Residue-by-residue design of a nanobody against a YCII-related protein

The target is a YCII-related domain-containing protein from Actinomycetes, or possibly one domain of it: MQFIMWSSHSPESEAGTPPSPELMADMAEFMNEVAQAGILVTAGGCPPSSQVVRITSEGGKITHTDGPFTETKELIGGFAIVDVKSMEEAVEWSTRFFKVGGGDGYGYVSPLFTGAGD

The starting nanobody, numbered sequentially along its chain, is: QVQLQESGGGLVQAGGSLRLSCAASGQTSSIDGMGWFRQAPGKEREFVALIDRRDGSTYYADSVQGRFTISRDNAETTVYLQMNSLKPEDTAVYYCAALTGAGYGSFGLRVYWGQGTQVTVSS

The predicted pose of the binder on its target:
């Protein structure tokens, strides 16, 4: 079953603060474990909100608003798609991903249904 | 998309030295750090060394501290691992790794791996 998980930027990542080499080594060690488990479909990251455009549709009108946005909790800092057996397993992996990334923020896990071939 | 090519592996006697190289190609501007992992027969792949792409700061596994040195070519997207005072326990396939998305919160991290290069240290 596929699940999508995503988080906001932490205050550090929104500010563009780079992780230490020690933290990057911990990240790489964790990602090696992820690869051995065979659960990762894909992952990616988004830059700080200053590089983001919000598209709004209201009453059939489309508008664009450039960042930065004062509230980034609803914006994606990073995301991953995993193929695991249950929501419980996805939440366990998401918790570990969140701990490795460090910092404060919000993370979400949802089932992912592909539209291709449905 | 990042491709990695290792070179410099081989056979060496205990106490000897080797220098590994890893050349990155593709979307190399997105790389935050590069490093080395190794896998001995029947064991899990383990961390060896990592260098920050931007400022050159480094981090080493305890088992190689003081014997191995990771470095980079500032003009190229190449990293090196100088391995001195080699021991039979250092025998493994050595894999280059490149990290992207390390600064994009908890879920955006990607690691790209090379194909590996064999290092064999005879007693």
């Amino acid at each position: 079953m596929q699940f999508i998980m995503w988080s906001s930027h932490s205050p550090e990542s929104e500010a563009g603060t780079p992780p230490s080499p020690e933290l990057m080594a911990d990240m790489a060690e964790f990602m090696n474990e992820v690869a051995q488990a065979g659960i990762l479909v894909t992952a990616g990251g988004c830059p700080p909100s200053s590089q983001v455009v919000r598209i709004t549709s209201e009453g059939g009108k489309i508008t664009h608003t450039d960042g930065p946005f004062t509230e980034t909790k609803e914006l994606i800092g990073g995301f991953a798609i995993v193929d695991v057996k249950s929501m419980e397993e996805a939440v366990e992996w998401s918790t570990r991903f969140f701990k490795v990334g460090g910092g404060d923020g919000y993370g979400y896990v949802s089932p992912l249904f592909t539209g291709a071939g449905d | 998309q990042v491709q990695l090519q290792e070179s410099g592996g081989g056979l060496v006697q205990a106490g000897g030295s080797l220098r590994l190289s890893c050349a990155a190609s593709g979307q190399t501007s997105s790389i935050d750090g590069m490093g080395w992992f190794r896998q001995a027969p029947g064991k899990e792949r383990e961390f060896v060394a990592l260098i920050d792409r931007r400022d050159g700061s480094t981090y080493y596994a305890d088992s190689v501290q003081g014997r191995f040195t990771i470095s980079r070519d500032n003009a190229e997207t190449t990293v090196y691992l100088q391995m001195n005072s080699l021991k039979p326990e250092d025998t493994a396939v050595y894999y280059c790794a490149a990290l992207t998305g390390a600064g994009y919160g908890s879920f955006g991290l990607r690691v790209y791996w090379g194909q590996g290069t064999q290092v064999t240290v005879s007693s």

All structures and binding effects described here come from computation rather than measurement.

The first trial applies p.Asp32Tyr + p.Ser57Ala + p.Thr58Val to the starting binder, the initial template. Asp32 in CDR1 grazes target Met24, while in CDR2 Ser57 rests on target Pro21 and Thr58 brushes it. The predicted effect is a large loss of binding. Tyr32 gains nothing, both CDR2 positions lose steady contact, and binder Leu50, Asp52 and Ala102 give up contacts with target Pro21 or Met24. The grip on this helix appears to loosen, though no single substitution can be blamed.

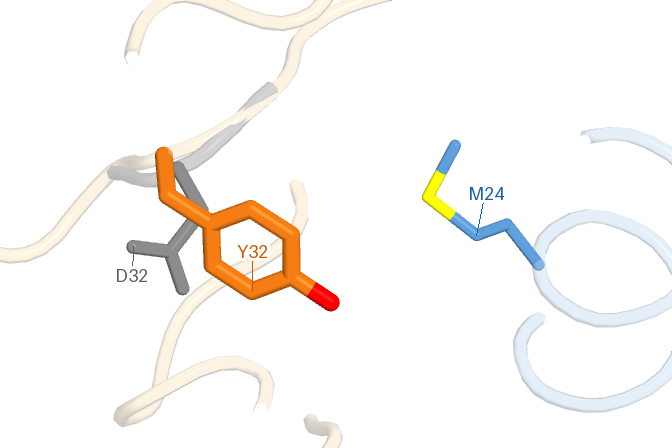
The p.Asp32Tyr site beside target Met24, with the old binder overlaid on the new pose, the old side chain gray, the new one orange and the target blue. Only one of the repeated predictions is pictured each time, with dashes for its possible hydrogen bonds; the text goes by what most predictions agree on, which may be fewer bonds.

The next trial is p.Ser57Leu + p.Tyr59Asn + p.Phe107Thr. Ser57 touches target Pro21, and Tyr59 covers target Pro21, Glu22 and Ala25. Phe107 in CDR3 sits between target strand residues, including Met5, Trp6 and Phe79, and helical Phe97 and Phe98. If these substitutions are introduced, binding is predicted to weaken. Leu57 keeps its contact, but Asn59 loses target Ala25 and Thr107 reaches only target Gly78 and Phe97. A small polar side chain probably leaves this hydrophobic pocket underfilled.

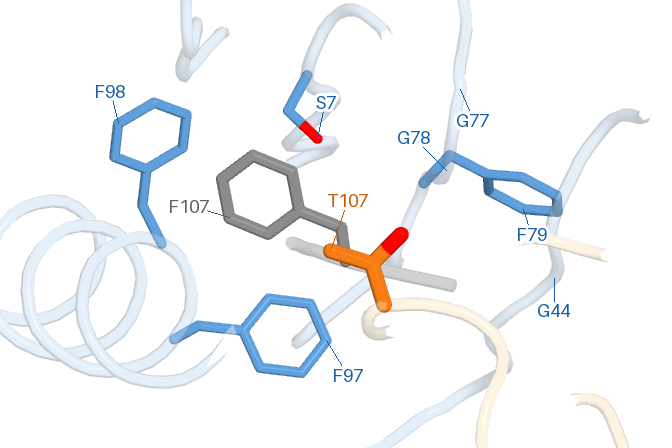
The p.Phe107Thr site among target Ser7, Gly78, Phe79, Phe97 and Phe98.

In p.Ser57Gln + p.Gly108Asn + p.Arg110Ile, Ser57 changes along with two CDR3 residues: Gly108, which skims target Gly44, Gly45, Gly78 and Phe79, and Arg110, which lies on target Ala43. One would expect this variant to bind more weakly than the template. Gln57 still meets target Pro21, but Ile110 has no steady partner, the binder shifts, and its Tyr104 leaves target Gly45 and Cys46. There may be little room for a side chain at 108.

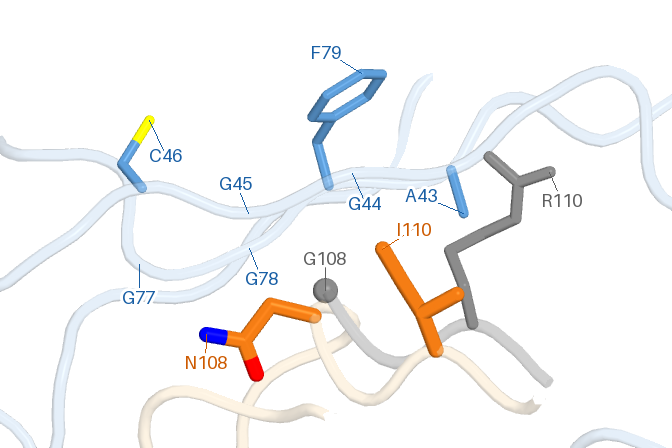
The p.Gly108Asn + p.Arg110Ile sites near target Ala43, Gly44, Gly45 and Gly78.

The trial p.Tyr59Phe + p.Gly103Val + p.Ser106Pro alters Tyr59, on the target's Pro21 helix, and two CDR3 positions. Gly103 lightly touches target His9, Ser13 and Pro19, and Ser106 lies against target Phe98. Together they make for a better predicted binder, which becomes the template. Phe59 keeps the same partners and Val103 remains peripheral. Pro106 meets target Met27, Phe97, Val100 and Gly101, and binder Phe107 gains a backbone hydrogen bond to target Gly44, while binder Tyr104 loses one to target Gly78. Proline plausibly stiffens the loop and adds nonpolar surface, although its contribution is not isolated.

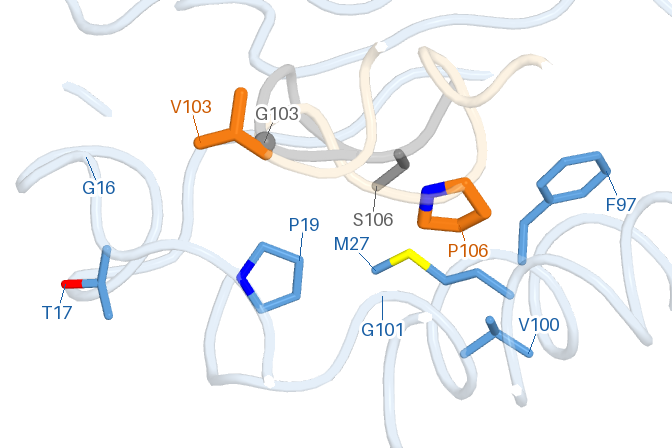
The p.Ser106Pro + p.Gly103Val sites near target Pro19, Met27, Phe97 and Gly101, with the old binder overlaid on the new pose.

Next comes p.Arg54Phe + p.Tyr104Leu. Arg54 in CDR2 touches target Pro18, and Tyr104 in CDR3 spans target Gly45, Cys46 and Pro47. Carrying both, the binder is predicted to bind much like the template, which is retained. Phe54 extends to target Pro19 and Met24, while Leu104 keeps only target Gly45. A gain may offset a loss, or both positions may be tolerant.

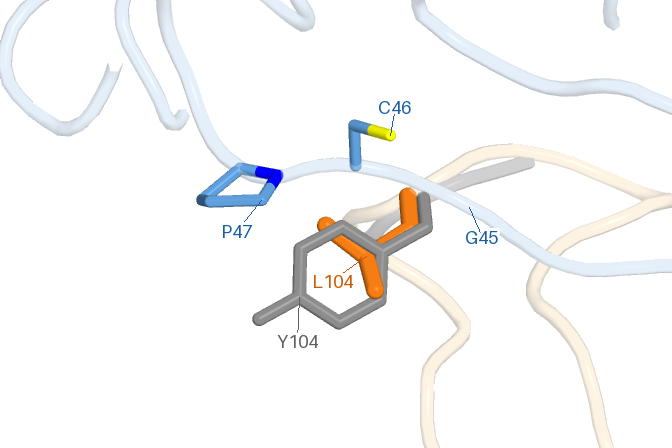
The p.Tyr104Leu site beside target Gly45, Cys46 and Pro47.

The trial p.Arg54Val + p.Ala102Met + p.Phe107Met replaces Arg54 on target Pro18, CDR3's Ala102 on target Met24, and Phe107 in the pocket. The prediction is reduced binding. Val54 loses steady contact, Met102 adds target Pro19 and Met27, and Met107 still lines the pocket. However, the backbone bond to target Gly44 disappears, and binder Pro106 leaves target Met27 and Gly101. Flexible methionines may make many contacts without holding the loop as well.

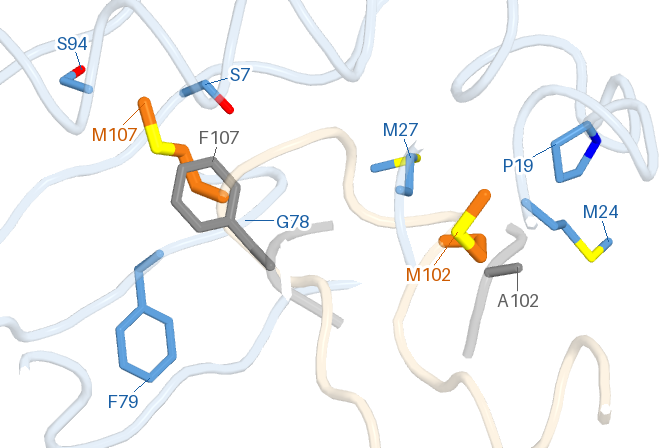
The p.Phe107Met + p.Ala102Met sites near target Pro19, Met24, Met27 and Phe79.

With p.Val103Tyr + p.Gly108Phe, aromatic rings replace two lightly engaged residues, Val103 by the target's Gly16 to Pro19 loop and Gly108 by target Gly44 and Gly45. If both are introduced, the modelled binding weakens. Tyr103 settles on target Pro19 and Phe108 on the two glycines, but binder Phe107 loses its bond to target Gly44 and binder Pro106 leaves target Gly101. The added bulk probably displaces its neighbors.

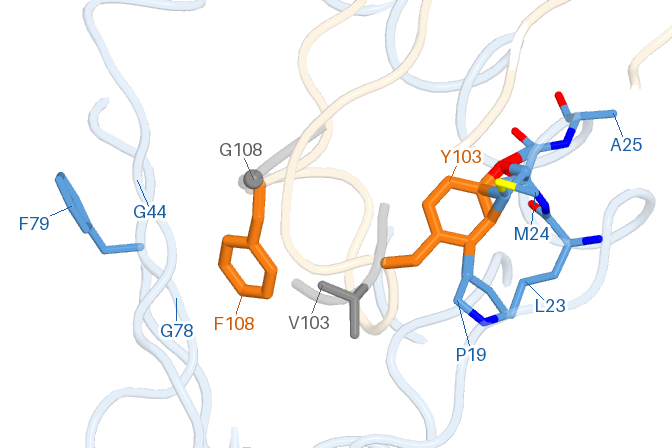
The p.Val103Tyr + p.Gly108Phe sites with target Pro19, Gly44, Gly78 and Phe79.

The trial p.Leu50Met + p.Phe107Trp changes CDR2's Leu50, which touches target Pro21 and Met24, and Phe107, enclosed by target Met5, Gly78, Phe79, Ala80 and Phe97. One would expect about the same binding as the template, which stays. Met50 adds target Ala25 as binder Phe59 loses it. Trp107 keeps the backbone bond and also reaches target Phe30, Met31 and Ala43. The pocket seems to accept a larger ring without clearly rewarding it.

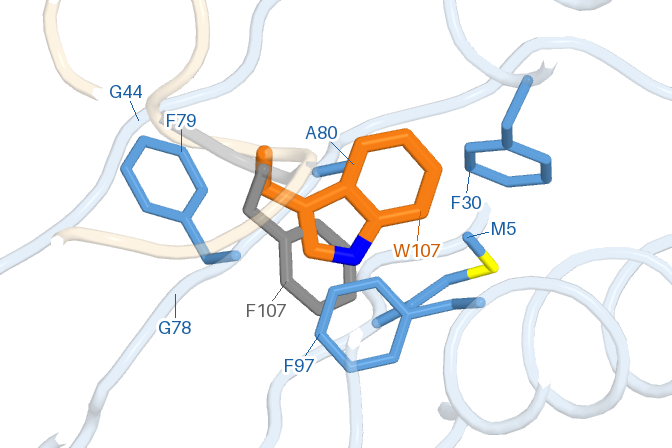
The p.Phe107Trp site among target Met5, Phe30, Gly44, Phe79 and Phe97.

In p.Phe59Tyr + p.Pro106Gly + p.Val111Asp, all three outgoing residues lie on target helices: Phe59 on Pro21, Glu22 and Ala25, Pro106 on Met27 and Phe97 to Gly101, and CDR3's Val111 on Ala28. The combination makes for a far worse predicted binder. No reliable binding arrangement emerges, so new contacts cannot be read. Since the starting binder accommodates Tyr59, likelier causes are a loop loosened by glycine and a charge placed against nonpolar surface.

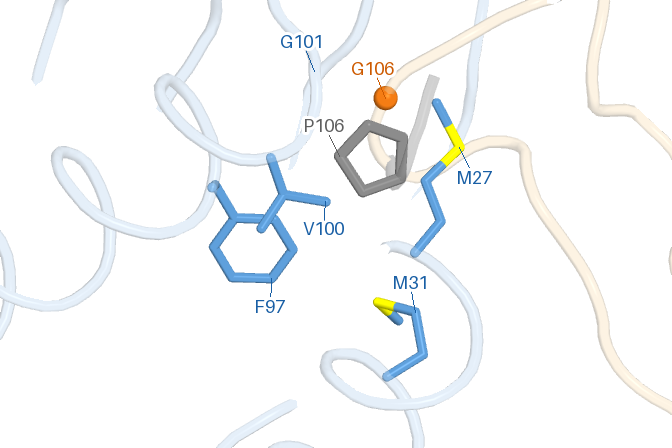
The p.Pro106Gly site, overlaid on the template's pose, near target Met27, Phe97, Val100 and Gly101.

The trial p.Pro106Val + p.Gly108Asn changes both neighbors of the pocket residue, Pro106 by target Met27 and Phe97 and Gly108 by target Gly44. Carrying these, the binder is predicted to bind far worse than the template. Val106 keeps only target Met27, and Asn108 presses on target Gly44. The binder shifts, pulling its framework Phe47 off target Ala25 and Glu29. Valine is also nonpolar, so the shape of this turn may matter as much as its hydrophobicity.

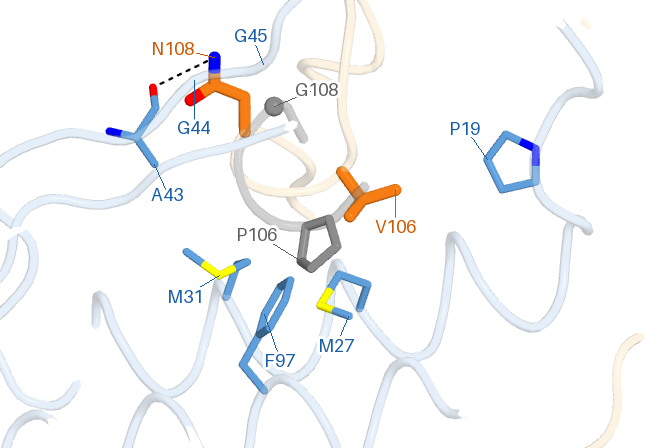
The p.Pro106Val + p.Gly108Asn sites near target Met27, Gly44, Gly45 and Phe97.

Next is p.Asp32Leu + p.Tyr104Phe + p.Pro106Glu. Asp32 grazes target Met24, Tyr104 covers target Gly45 to Pro47, and Pro106 lies by target Met27 and Phe97. The computed result is weaker binding. The binder moves, Leu32 and Phe104 have no steady partners, and Glu106 retains only target Phe97. A carboxylate probably suits this nonpolar patch poorly.

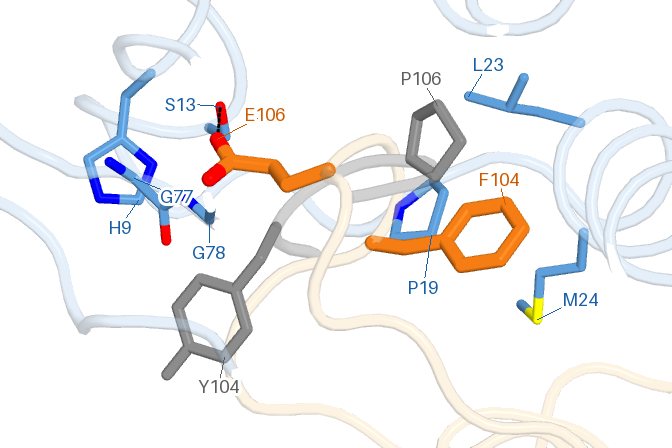
The p.Pro106Glu + p.Tyr104Phe sites near target His9, Pro19, Leu23 and Gly78, with the old binder overlaid on the new pose.

The trial p.Asp32Asn + p.Tyr104Phe removes the charge from Asp32, beside target Met24, and the hydroxyl from Tyr104, on target Gly45 to Pro47. If both are introduced, binding is predicted to weaken greatly. Asn32 loses steady contact, Phe104 slides onto target Cys46, Pro47 and Pro48, and the shifted binder loses its bond to target Gly44. These contacts do not explain so large an effect. Because the Leu104 variant does without the hydroxyl, Asp32 is suspect, perhaps as a support for the binder's loops.

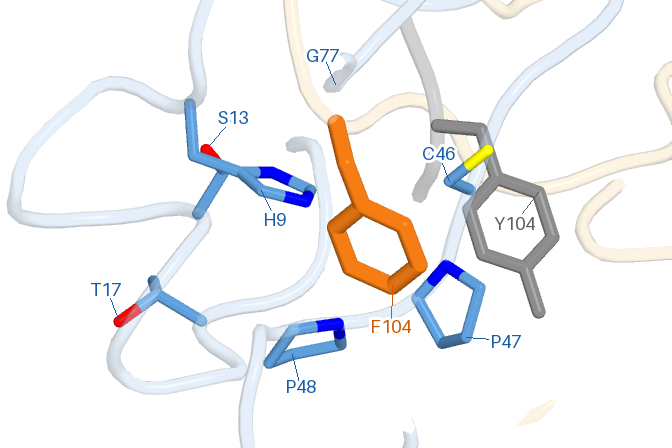
The p.Tyr104Phe site beside target Cys46, Pro47 and Pro48.

In p.Phe59Tyr + p.Ala102Arg + p.Gly108Phe, the outgoing residues are Phe59 on the target's Pro21 helix, Ala102 on target Met24, and Gly108 near target Gly44. One would expect this variant to bind more weakly than the template. It docks differently, with Tyr59 touching only target Pro21, Arg102 lacking a steady partner, and Phe108 moving to target Met24. Two bulky additions to CDR3 may be incompatible with the earlier fit.

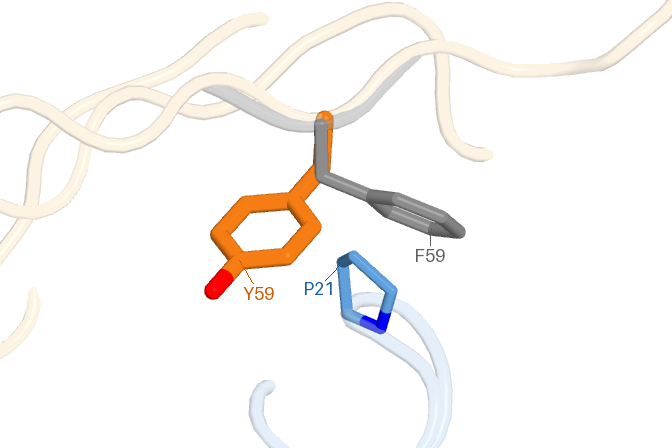
The p.Phe59Tyr site beside target Pro21, with the old binder overlaid on the new pose.

The trial p.Asp32Leu + p.Pro106Arg + p.Phe107Leu replaces Asp32 near target Met24, Pro106 by target Phe97, and Phe107 in the pocket. This makes for a far worse predicted binder. Leu32 has no steady contact, Arg106 touches target Leu23 and hydrogen bonds to the backbone of target Gly101, and Leu107 stays in the pocket without the bond to target Gly44. The binder shifts and loses contacts with target Met24, Ala25 and Glu29, which the new bond apparently cannot repay.

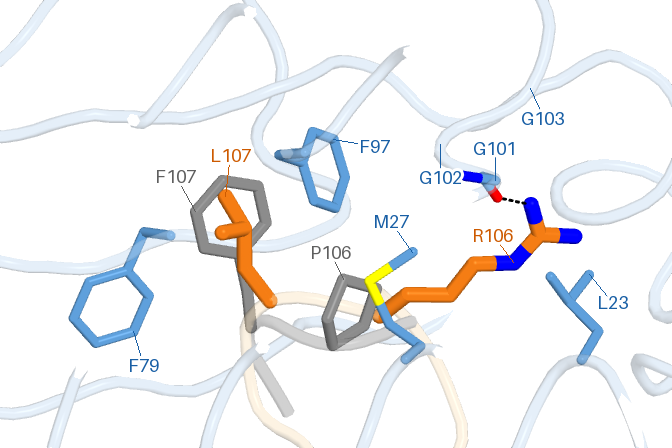
The p.Phe107Leu + p.Pro106Arg sites among target Leu23, Phe79, Phe97 and Gly101.

The pair p.Arg54Ser + p.Gly105Asn changes Arg54, on target Pro18, and Gly105 in CDR3, which just reaches target Met27. Carrying them, the binder is predicted to bind worse than the template. Ser54 loses steady contact. Asn105 hydrogen bonds to target Ser7 and lies against target Gly77 and Gly78, while binder Tyr104 leaves target Gly45. Burying an amide may cost more than its hydrogen bond returns.

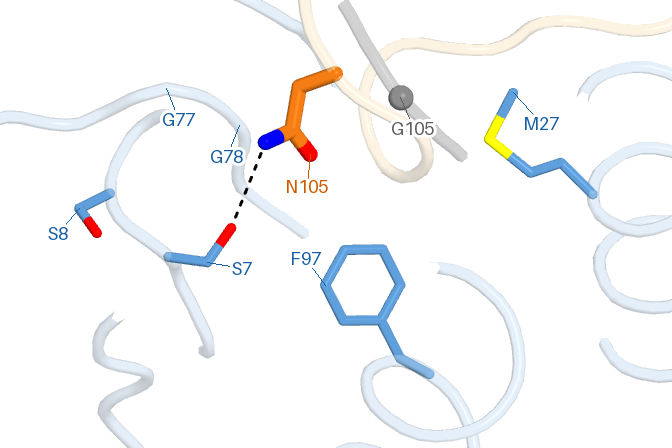
The p.Gly105Asn site near target Ser7, Met27, Gly77 and Gly78.

The trial p.Ser57Leu + p.Gly105Leu places leucines at Ser57, on target Pro21, and Gly105, near target Met27. The prediction is enhanced binding, and this variant becomes the template. Leu57 keeps the same partner, while Leu105 nestles against target Pro19, Leu23 and Met27. Binder Phe47 gains a backbone hydrogen bond to target Glu29, although binder Phe107 loses its own to target Gly44, which therefore seems dispensable. Filling the nonpolar space at 105 is the likeliest benefit, but Leu57 may contribute.

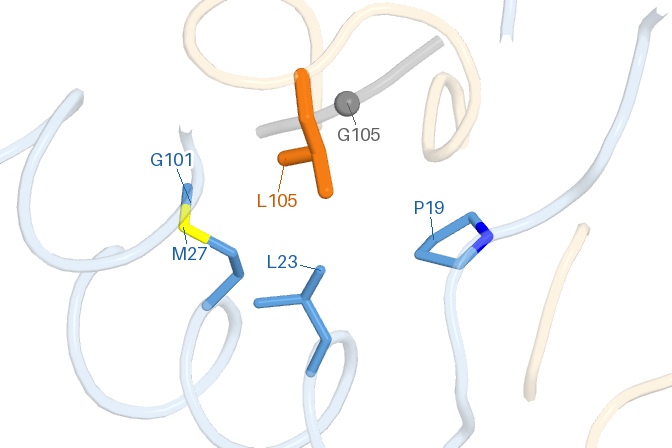
The p.Gly105Leu site among target Pro19, Leu23, Met27 and Gly101.

Next, p.Phe59Met + p.Phe107Val removes two rings, Phe59 from target Pro21, Glu22 and Ala25, and Phe107 from the pocket around target Met5, Trp6, Phe79 and Phe97. If both are introduced, binding is predicted to weaken greatly. The variant yields no dependable arrangement on the target. Valine, like threonine, is probably too short for the pocket, and Met59 may add to the loss.

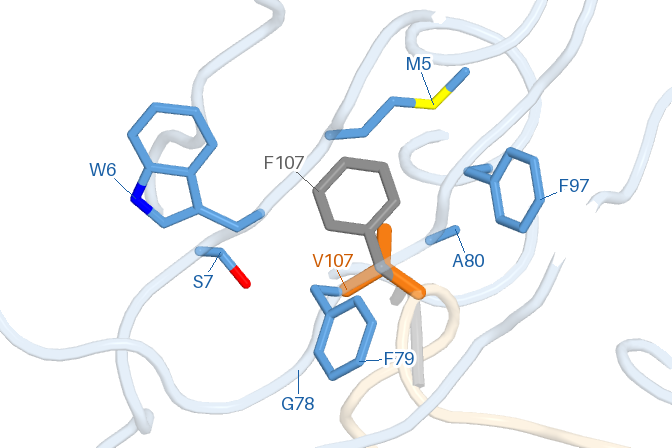
The p.Phe107Val site, overlaid on the template's pose, among target Met5, Trp6, Phe79 and Phe97.

The trial p.Arg54Ser + p.Phe59Tyr alters Arg54 on target Pro18 and Phe59 on target Pro21, Glu22 and Ala25. One would expect it to bind about as tightly as the template, which is kept. Ser54 only brushes target Pro18, and binder Asp52 leaves target Met24, while Tyr59 keeps the ring's contacts and adds a hydrogen bond to target Glu22. Either ring seems acceptable, and the tolerance of Ser54 here points toward Asn105 as the earlier liability.

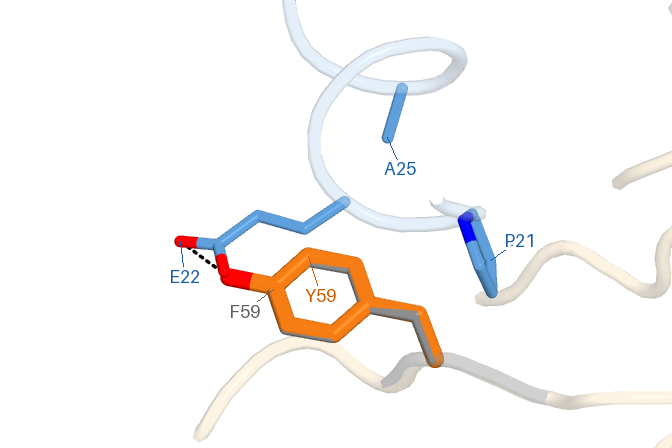
The p.Phe59Tyr site beside target Pro21, Glu22 and Ala25.

The best design overall carries p.Ser57Leu + p.Tyr59Phe + p.Gly103Val + p.Gly105Leu + p.Ser106Pro. It is predicted to bind better than the start, with moderate confidence in its modelled interface: QVQLQESGGGLVQAGGSLRLSCAASGQTSSIDGMGWFRQAPGKEREFVALIDRRDGLTFYADSVQGRFTISRDNAETTVYLQMNSLKPEDTAVYYCAALTGAVYLPFGLRVYWGQGTQVTVSS

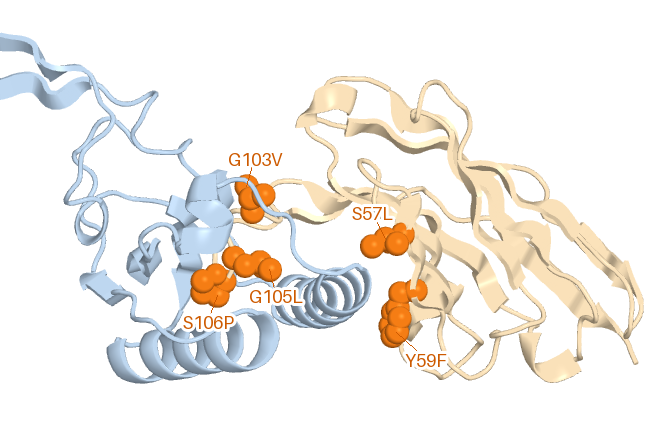
The whole final complex, with the target pale blue, the binder pale orange and side chains differing from the start as orange spheres.

Against this target, the predictions favor a nonpolar CDR3 anchored by a large aromatic residue, phenylalanine or tryptophan, at binder position 107, in the pocket around target Met5, Phe79 and Phe97. They favor proline at 106, leucine at 105 against target Pro19, Leu23 and Met27, and small residues on either side, Ala102 and Gly108. Along the target helix from Pro21 to Asn32, they favor phenylalanine or tyrosine at binder position 59, supported by the binder's Phe37, Phe47, Leu50, Leu99, Val111 and Trp113. Binder position 54 appears comparatively permissive.

The predictions disfavor short side chains at binder position 107, polar or charged replacements at 105, 106 and 111, and any tested replacement of the binder's Gly108 or Asp32. Because these were always tested in combination, each preference is an inference. New hydrogen bonds alone do not bring a predicted gain, and both improvements accompany added nonpolar packing around the CDR3 anchor.